# Reading a Designed Interface on Ribose 5-Phosphate Isomerase B, Change by Change

The landmark of this site is a tyrosine on a loop of the target, ribose 5-phosphate isomerase B, with a binder helix on either side of it. The binder is a small helical protein of 67 residues. Nothing here has been measured: the structures and the binding outcomes are all computed.

Target sequence: MLRVDYANRQSTVVWIASDHGGFDGKAVALDHIQSLGYDVKDLGTYSKDSVDYPDFAKAVARKILENPDHCGVLLCGTGIGISIAANRFKGIRAALCTSEAHAKMARKHNDANIIVMGGRTTSPELIRQMLSTWFSTTFEQGRHIRRIEKIDQEE

Starting design: DDEPVFKQMRRAFRKIVRAARKSGKNSKEFRKVARQLRKALRKNPGGDLEKVAEIFQKLQRVADRQR

Structure prediction before any mutation:
């Protein structure tokens, strides 16, 4: 399923969540997404108390599946666990990004609908840079469409 | 279901209210938004996650301005 360019803020809501390991990183991400002019909704966690990252991955994934024009941002300590959990949902393409190049390619080639970052392993400056690149990069389409369609095909 | 997320929201809400009482930074605006959030959190947890999240973000902004 193809995605519209997220640069169109009128039809897009950004759903953001993290576990406790992503708490501080989520605050940086939320502030930056708001500064870019997006309607962003924070589904938690809202304190540093220990929580289970799959609960937050599922909440964001469900919002994206219900609203295909929306996108998501997820963080845990490293990003690894929460990306695994989100990708259990058919139709979710959650991309763990550790560089601006990852954020660009996740959008350009993979039509990712969720960006995932490590809250403890990613500097605030890199979080901002990846998000700016993510929201400004359009899916290239072409040969990538067929490849993406294979992700959800039953074997 | 989203119940684990609502449970975390209720826990975090109680902490914010306690901190506001303890510090005495409990403005009229803060109390108004806190009442709205308490009411929204008492409803069936499957119903309105988006609305609860919006009110929670507002409460956090009000609390931050009071510091």
């Amino acid at each position: 399923m193809l995605r519209v360019d997220y640069a169109n803020r009128q039809s897009t809501v950004v759903w953001i969540a993290s576990d406790h390991g992503g708490f501080d990183g989520k605050a940086v991400a939320l502030d930056h997404i708001q500064s870019l002019g997006y309607d962003v909704k924070d589904l938690g966690t809202y304190s540093k108390d220990s929580v289970d990252y799959p609960d937050f991955a599922k909440a964001v994934a469900r919002k994206i599946l219900e609203n295909p024009d929306h996108c998501g941002v997820l963080l845990c300590g490293t990003g690894i666990g929460i990306s695994i959990a989100a990708n259990r949902f058919k139709g979710i393409r959650a991309a763990l990004c550790t560089s601006e190049a990852h954020a660009k390619m996740a959008r350009k080639h993979n039509d990712a609908n969720i960006i995932v970052m490590g809250g403890r392993t990613t500097s605030p400056e890199l979080i901002r840079q990846m998000l700016s690149t993510w929201f400004s990069t359009t899916f290239e389409q072409g040969r990538h469409i067929r490849r993406i369609e294979k992700i959800d095909q039953e074997e | 279901d989203d119940e684990p997320v609502f449970k975390q929201m209720r826990r975090a809400f109680r902490k914010i209210v306690r901190a506001a009482r303890k510090s005495g930074k409990n403005s009229k605006e803060f109390r108004k938004v806190a009442r709205q959030l308490r009411k929204a959190l008492r409803k069936n947890p499957g119903g309105d996650l988006e609305k609860v999240a919006e009110i929670f973000q507002k409460l956090q902004r009000v609390a931050d301005r009071q510091r």

That landmark is the target's Tyr46. In the starting model, helix 1 of the binder meets it with Gln8, Met9 and Ala12, and helix 3 meets it with Phe56. Charge surrounds this greasy center. The target's Lys41 faces Glu50, Glu54 and Gln57 of the binder, its Arg62 pairs with binder Asp2, and its Asp49 pairs with binder Lys15. Leu49 of the binder lies against the target's Leu43 and Lys63, while Pro4 and Val5 rest on its Asp55 and Phe56. Each design below is compared with the running best, which at first is the starting design.

## 1. Phe56Tyr/Gln60Val

Changing Phe56 to Tyr and Gln60 to Val, both on helix 3, is predicted to be harmful, so the starting design remains the running best. Phe56 lies against the target's Tyr46, and Tyr56 does the same. Gln60 has only a marginal touch on Tyr46, and Val60 has no steady contact at all. One possible reason is that the added hydroxyl at position 56 brings polarity to an aromatic contact without finding a new partner. The two changes came together, so the blame can't be divided.

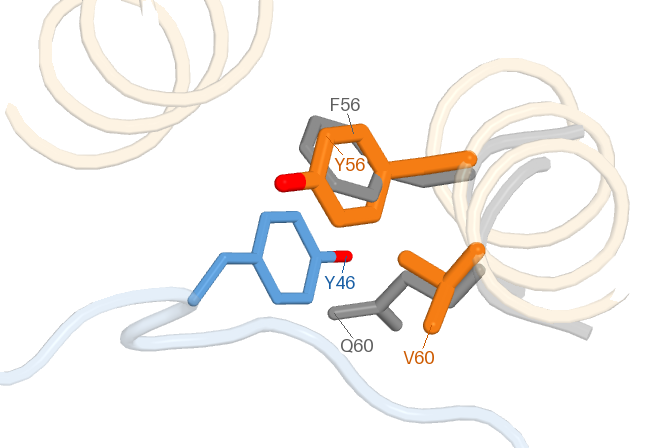
Close-up of Phe56Tyr/Gln60Val beside the target's Tyr46, with the old side chains gray, the new ones orange and the target blue. Only one of the repeated predictions is pictured each time, with dashes for its possible hydrogen bonds; the text follows the consensus of the predictions, so the two can differ.

## 2. Pro4Ala/Glu50Gln

With Pro4Ala at the start of helix 1 and Glu50Gln on helix 3, predicted affinity falls, and the running best is unchanged. The contacts look the same before and after: position 4 still touches the target's Asp55, and position 50 still touches its Trp15 and Lys41. What does differ is charge. Glutamine is neutral, so the likely cost is a weaker attraction to Lys41, though the loss of Pro4 could also contribute.

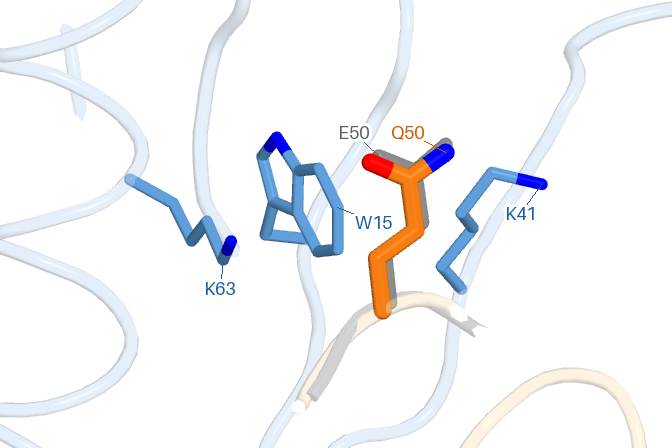
Close-up of Glu50Gln near the target's Trp15, Lys41 and Lys63.

## 3. Gln8Val/Arg11Tyr

Gln8Val and Arg11Tyr, both on helix 1, are disfavored by the calculation, and this design is dropped. Gln8 hydrogen-bonds to the target's Thr45 and to the backbone of its Tyr46, and it also lies against Thr45 and Phe56. Val8 keeps only the Phe56 contact. Position 11 grazes the target's Asp49 with either residue. The probable reason is that valine's side chain cannot hydrogen-bond, which leaves polar groups on the target's loop unanswered.

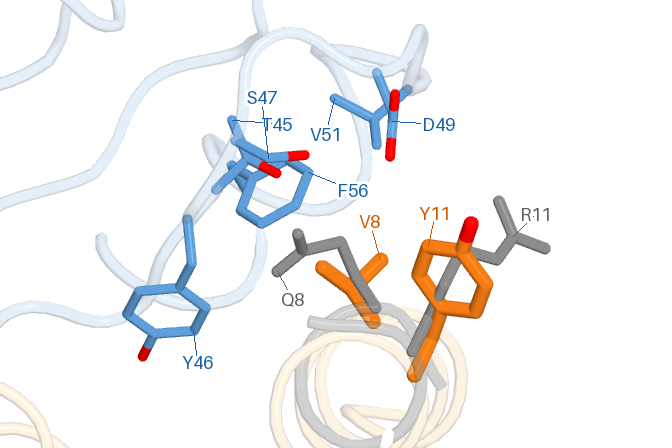
Close-up of Gln8Val/Arg11Tyr around the target's Thr45, Tyr46, Asp49 and Phe56.

## 4. Gln8Ala/Leu49Met/Glu54Asn

Gln8Ala on helix 1, combined with Leu49Met and Glu54Asn on helix 3, gives weaker predicted binding, and the running best stands. Ala8 loses both hydrogen bonds and only grazes the target's Thr45, Val51 and Phe56. Met49 keeps Leu43 but trades Lys63 for Ala59. Asn54 still touches Lys41, with a hydrogen bond where Glu54 had a salt bridge. Alanine's small, nonpolar side chain may be part of the problem, as it can't replace what glutamine did, but three changes at once leave the cause open.

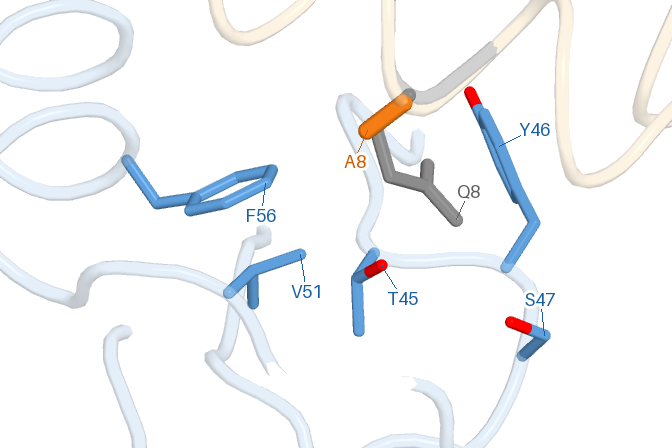
Close-up of Gln8Ala around the target's Thr45, Tyr46, Val51 and Phe56.

## 5. Ala12Leu/Glu54Arg/Gln60Glu

Computed binding goes down sharply when Ala12Leu on helix 1 joins Glu54Arg and Gln60Glu on helix 3. The design is not carried forward. Beforehand, Ala12 sits against the target's Tyr46 and Glu54 pairs with its Lys41. Afterward the model can't place the binder reliably, so there are no new contacts to interpret. A plausible contributor is Arg54, which would put a positive charge where the target already has Lys41.

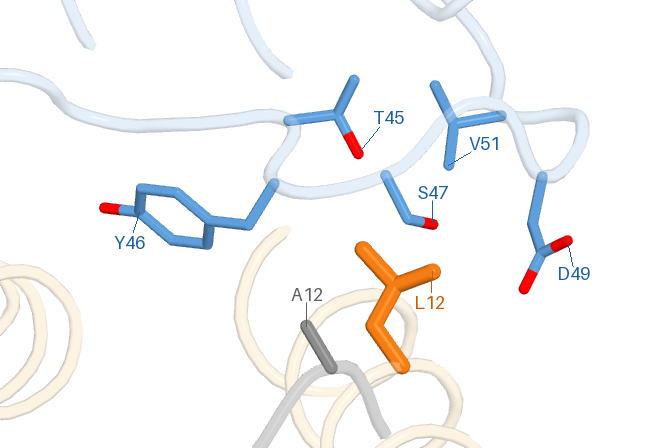
Close-up of Ala12Leu near the target's Thr45, Tyr46, Asp49 and Val51.

## 6. Pro4Glu/Leu49Met/Glu50Trp

Pro4Glu on helix 1, with Leu49Met and Glu50Trp on helix 3, is predicted to be very harmful, and the running best stays put. Pro4 touches the target's Asp55, Leu49 its Leu43 and Lys63, and Glu50 its Trp15 and Lys41. The changed design has no trustworthy placement, so the fate of those contacts is unknown. Glu4 may repel Asp55, since both are negative, but any of the three changes could be responsible.

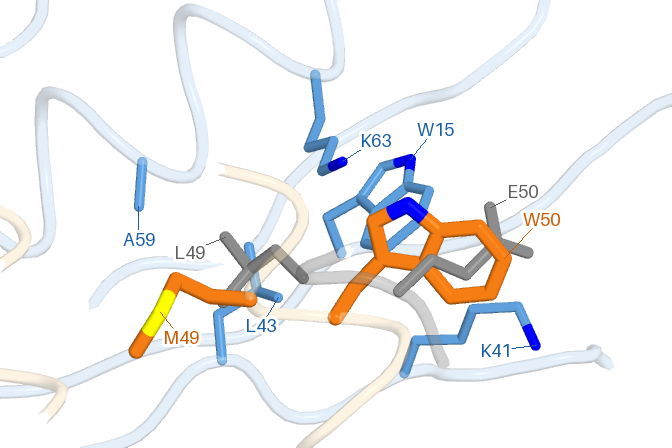
Close-up of Glu50Trp/Leu49Met near the target's Trp15, Lys41, Leu43 and Lys63.

## 7. Gln8Asn/Glu54Asp/Gln57Ser

Gln8Asn on helix 1, together with Glu54Asp and Gln57Ser on helix 3, is favored by the calculation, and this design becomes the running best. Asn8 keeps the hydrogen bond to the target's Thr45 and the contacts with Thr45 and Phe56, but gives up the bond to Tyr46's backbone. Asp54 keeps the salt bridge with Lys41 while packing on it less. Ser57 loses a hydrogen bond to the backbone of Val40 and now only brushes Asp42. Meanwhile the unchanged Glu50 gains a salt bridge with Lys41. Having two acids engage that lysine may outweigh the losses, although no single change can be credited.

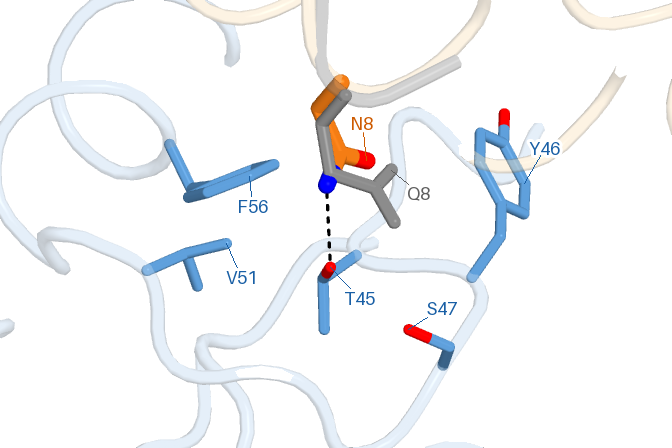
Close-up of Gln8Asn around the target's Thr45, Tyr46, Val51 and Phe56.

## 8. Pro4Thr/Asn8Tyr/Leu49Arg

For Pro4Thr and Asn8Tyr on helix 1 with Leu49Arg on helix 3, predicted binding is much weaker. The running best is still the design with Asn8, Asp54 and Ser57. In it, Pro4 touches the target's Asp55, Asn8 bonds to Thr45, and Leu49 covers Leu43 and Lys63. The new design has no dependable pose, so its contacts can't be read. Arg49 probably suits this spot poorly, being a positive charge brought toward Lys63.

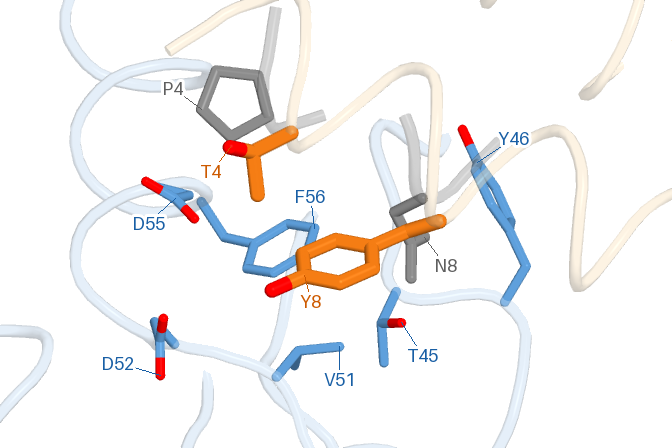
Close-up of Asn8Tyr/Pro4Thr near the target's Thr45, Tyr46, Asp55 and Phe56.

## 9. Pro4Gln/Leu49Val/Asp54Glu

Pro4Gln on helix 1, plus Leu49Val and Asp54Glu on helix 3, makes predicted affinity fall steeply, and the design is set aside. Asp54Glu restores the starting residue, which can also pair with the target's Lys41, so it is not an obvious culprit. Once more the model settles on no reliable pose. Val49 is smaller than leucine and may cover the target's Leu43 and Lys63 less well, but that remains a guess while Pro4 changes too.

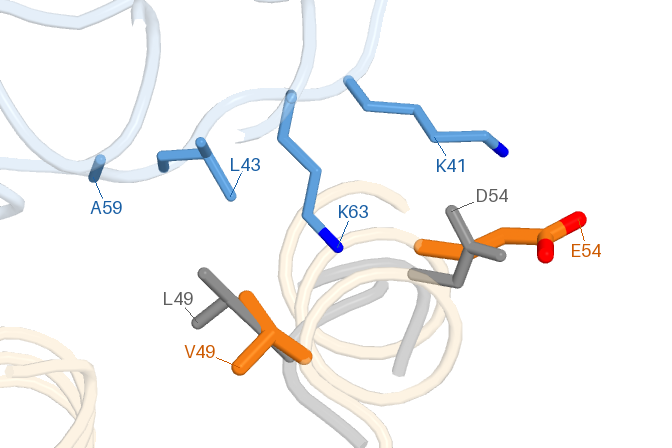
Close-up of Leu49Val/Asp54Glu near the target's Lys41, Leu43, Ala59 and Lys63.

## 10. Asp1Glu/Met9Arg/Lys15Ala

Asp1Glu in the N-terminal loop, with Met9Arg and Lys15Ala on helix 1, is strongly disfavored by the calculation, leaving the running best in place. Asp1 uses its own backbone to hydrogen-bond to the target's Arg62, Met9 lies on Leu43 and Tyr46, and Lys15 forms a salt bridge with Asp49. No believable pose emerges after the changes. Arg9 would set a charge against a largely hydrophobic patch, a likely penalty, but losing Lys15's charge could matter as well.

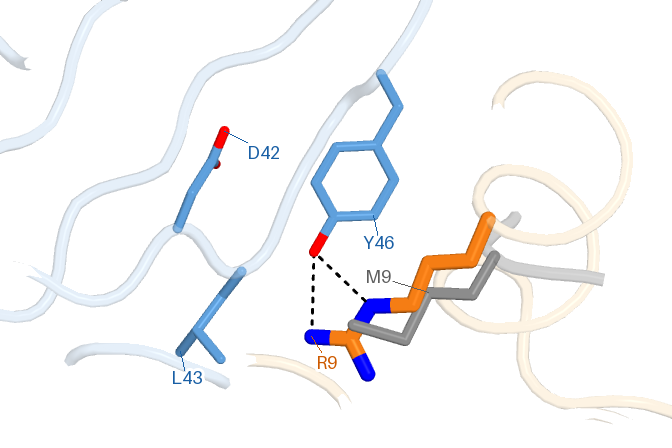
Close-up of Met9Arg near the target's Asp42, Leu43 and Tyr46.

## 11. Leu49Pro/Ala53Thr

Computed binding drops a long way with Leu49Pro and Ala53Thr, both on helix 3, and the running best holds. Here the model does show contacts. Pro49 still touches the target's Leu43 and Lys63, and Thr53, like Ala53, is only marginally engaged. Elsewhere, Asp1's backbone bond to Arg62 and Glu50's salt bridge with Lys41 disappear, while Val5 reaches Leu43 and Asp48 pairs with Lys63. The lost charge pairing at Lys41 may hurt, but these mixed gains and losses don't fully explain so large a fall.

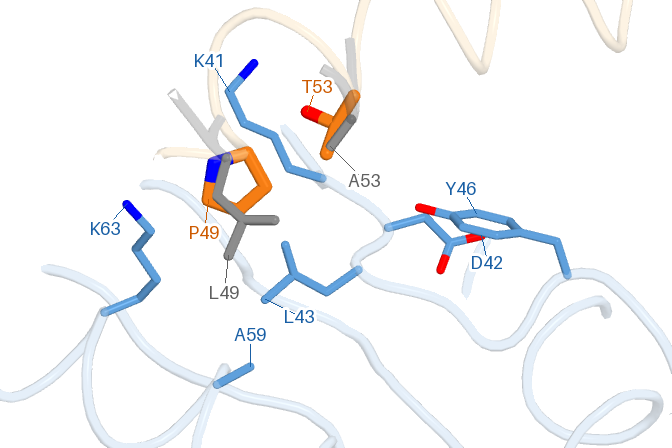
Close-up of Leu49Pro/Ala53Thr near the target's Lys41, Leu43, Tyr46 and Lys63.

## 12. Asp2Asn/Leu49Phe

Asp2Asn in the N-terminal loop and Leu49Phe on helix 3 are together predicted to be very harmful, and neither is kept. Asn2 hydrogen-bonds to the target's Arg62 in place of the salt bridge and gains contact with Ala59. Phe49 holds Leu43 but swaps Lys63 for Ala59. Val5 picks up Asp55, and Glu50 loses its salt bridge with Lys41. The likeliest theme is weaker charge pairing, at Arg62 and Lys41 alike.

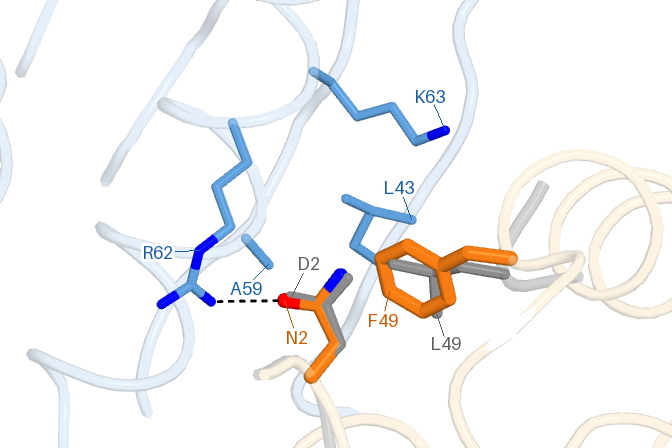
Close-up of Leu49Phe/Asp2Asn near the target's Leu43, Ala59, Arg62 and Lys63.

## 13. Met9Ile/Leu49Phe/Phe56Tyr

When Met9Ile on helix 1 is combined with Leu49Phe and Phe56Tyr on helix 3, predicted binding is far weaker, so the running best carries on. Ile9 keeps the target's Tyr46 but loses Leu43. Phe49 keeps Leu43 but loses Lys63, and Tyr56 still lies against Tyr46. The reduced cover over Leu43 and Lys63 fits the direction of the result, if not clearly its size.

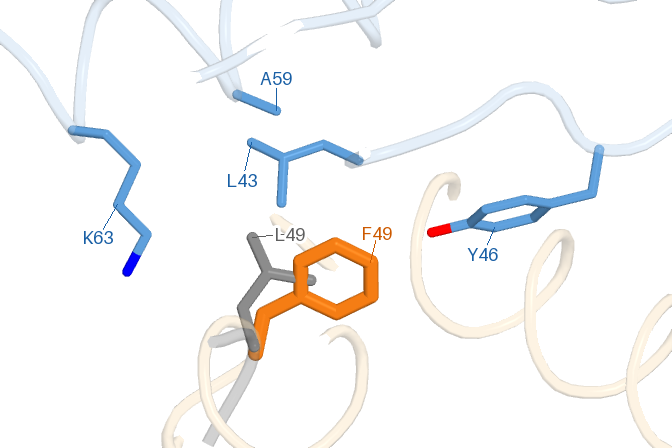
Close-up of Leu49Phe near the target's Leu43, Tyr46, Ala59 and Lys63.

## 14. Asp2Glu/Lys15Gln/Glu50Asp

Asp2Glu in the loop, Lys15Gln on helix 1 and Glu50Asp on helix 3 bring a large fall in predicted affinity, and all three are discarded. Glu2 merely grazes the target's Arg62 and Lys63, where Asp2 had a salt bridge with Arg62. Gln15 swaps a salt bridge with Asp49 for a hydrogen bond. Asp50 still touches Trp15 and Lys41 but no longer pairs with the lysine. The probable reason is the loss of three charge pairs at once, two of them despite the acid being retained.

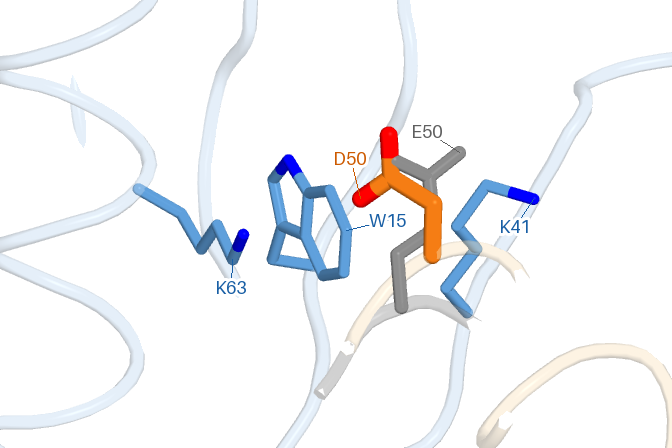
Close-up of Glu50Asp near the target's Trp15, Lys41 and Lys63.

## 15. Asp2Pro/Phe56Gln

Asp2Pro in the loop with Phe56Gln on helix 3 is predicted to be harmful, and the running best is kept. Pro2 hardly reaches the target's Arg62, and the neighboring Asp1 loses its backbone hydrogen bond to that same arginine. Gln56 still lies against Tyr46. Proline has no charge to offer Arg62, which probably accounts for part of the loss, while swapping an aromatic ring for a polar chain at position 56 may add to it.

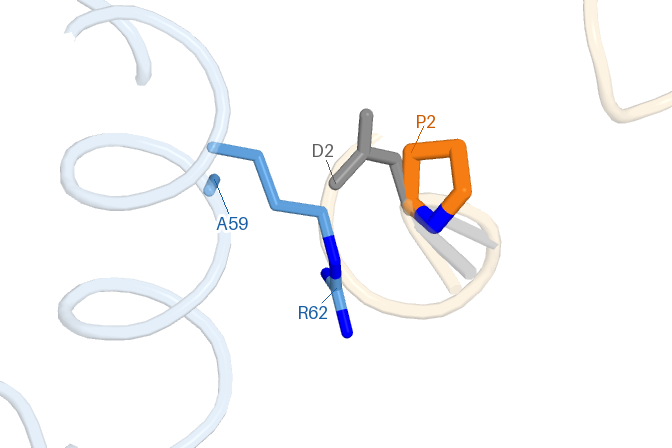
Close-up of Asp2Pro near the target's Ala59 and Arg62.

## 16. Asp2Tyr/Ala53Val

Asp2Tyr in the loop and Ala53Val on helix 3 together make predicted binding stronger, and this design is the new running best. Tyr2 gives up the salt bridge with the target's Arg62, but lies across Ala59, Arg62 and Lys63 and hydrogen-bonds to Glu66. Val53 now rests on Lys41, where Ala53 made only marginal contacts. Val5 moves from Phe56 to Leu43, Met9 lets go of Leu43, and Asn8 gains a hydrogen bond to Tyr46's backbone. The broad, partly polar tyrosine probably makes up for the lost charge pair, though Val53 may share the credit.

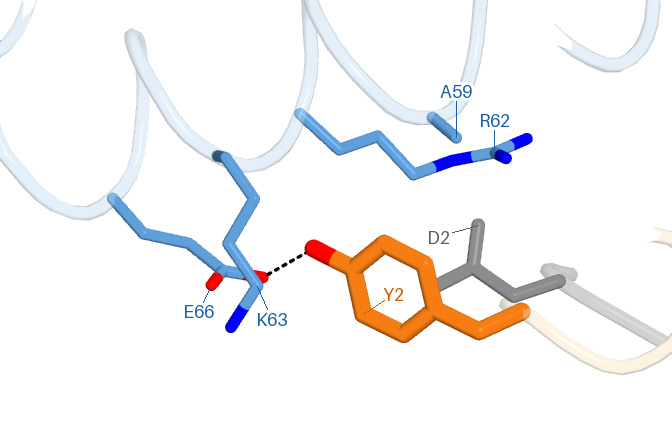
Close-up of Asp2Tyr near the target's Ala59, Arg62, Lys63 and Glu66.

## The design that ends up on top

The last design is the overall best, predicted to bind better than the starting one and modelled with a confident interface. It carries Asp2Tyr, Gln8Asn, Ala53Val, Glu54Asp and Gln57Ser.

Final design: DYEPVFKNMRRAFRKIVRAARKSGKNSKEFRKVARQLRKALRKNPGGDLEKVVDIFSKLQRVADRQR

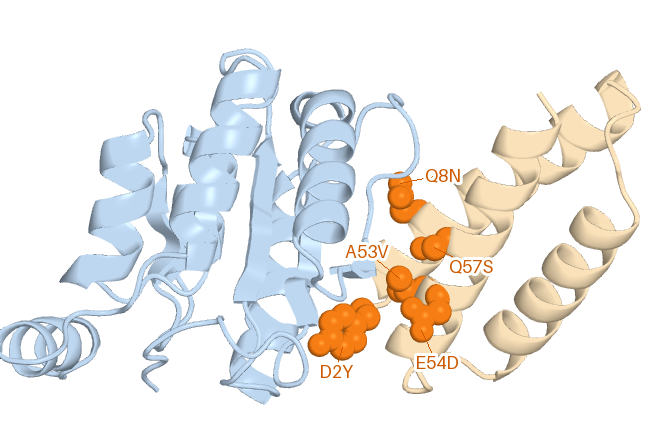
The whole final complex, with the target pale blue, the binder pale orange and the side chains that differ from the start shown as orange spheres.

## What this target wants from a binder

The predictions favor a hydrophobic center around the target's Tyr46, ringed by matched charges. No change was tested alone, so each lesson is a tendency, not a proof.

At the center, Met9, Ala12 and Phe56 are best left alone: every design that alters one of them scores lower in the calculation, whether the newcomer is larger, polar or charged. Leu49, over Leu43 and Lys63, looks just as particular, since methionine, valine, phenylalanine, proline and arginine all appear only in losing designs.

Position 8 favors a compact side chain that can hydrogen-bond to Thr45. Asparagine appears in the best design and glutamine in the starting one, while valine, alanine and tyrosine appear only in designs that fall behind.

Around the rim, Lys41 calls for acids: glutamate at position 50, and aspartate or glutamate at position 54. Lys15 suits Asp49, and both of its replacements sit in much weaker designs. At position 2, a broad tyrosine that can also hydrogen-bond is favored over aspartate, while asparagine, glutamate and proline are not. Pro4, beside Asp55, is also best kept, and valine at position 53 looks useful.

What to avoid, on these predictions, is positive charge near Lys41 or Lys63, negative charge near Asp55, and any swap that keeps a contact but gives up its charge pairing without a broad new contact in return.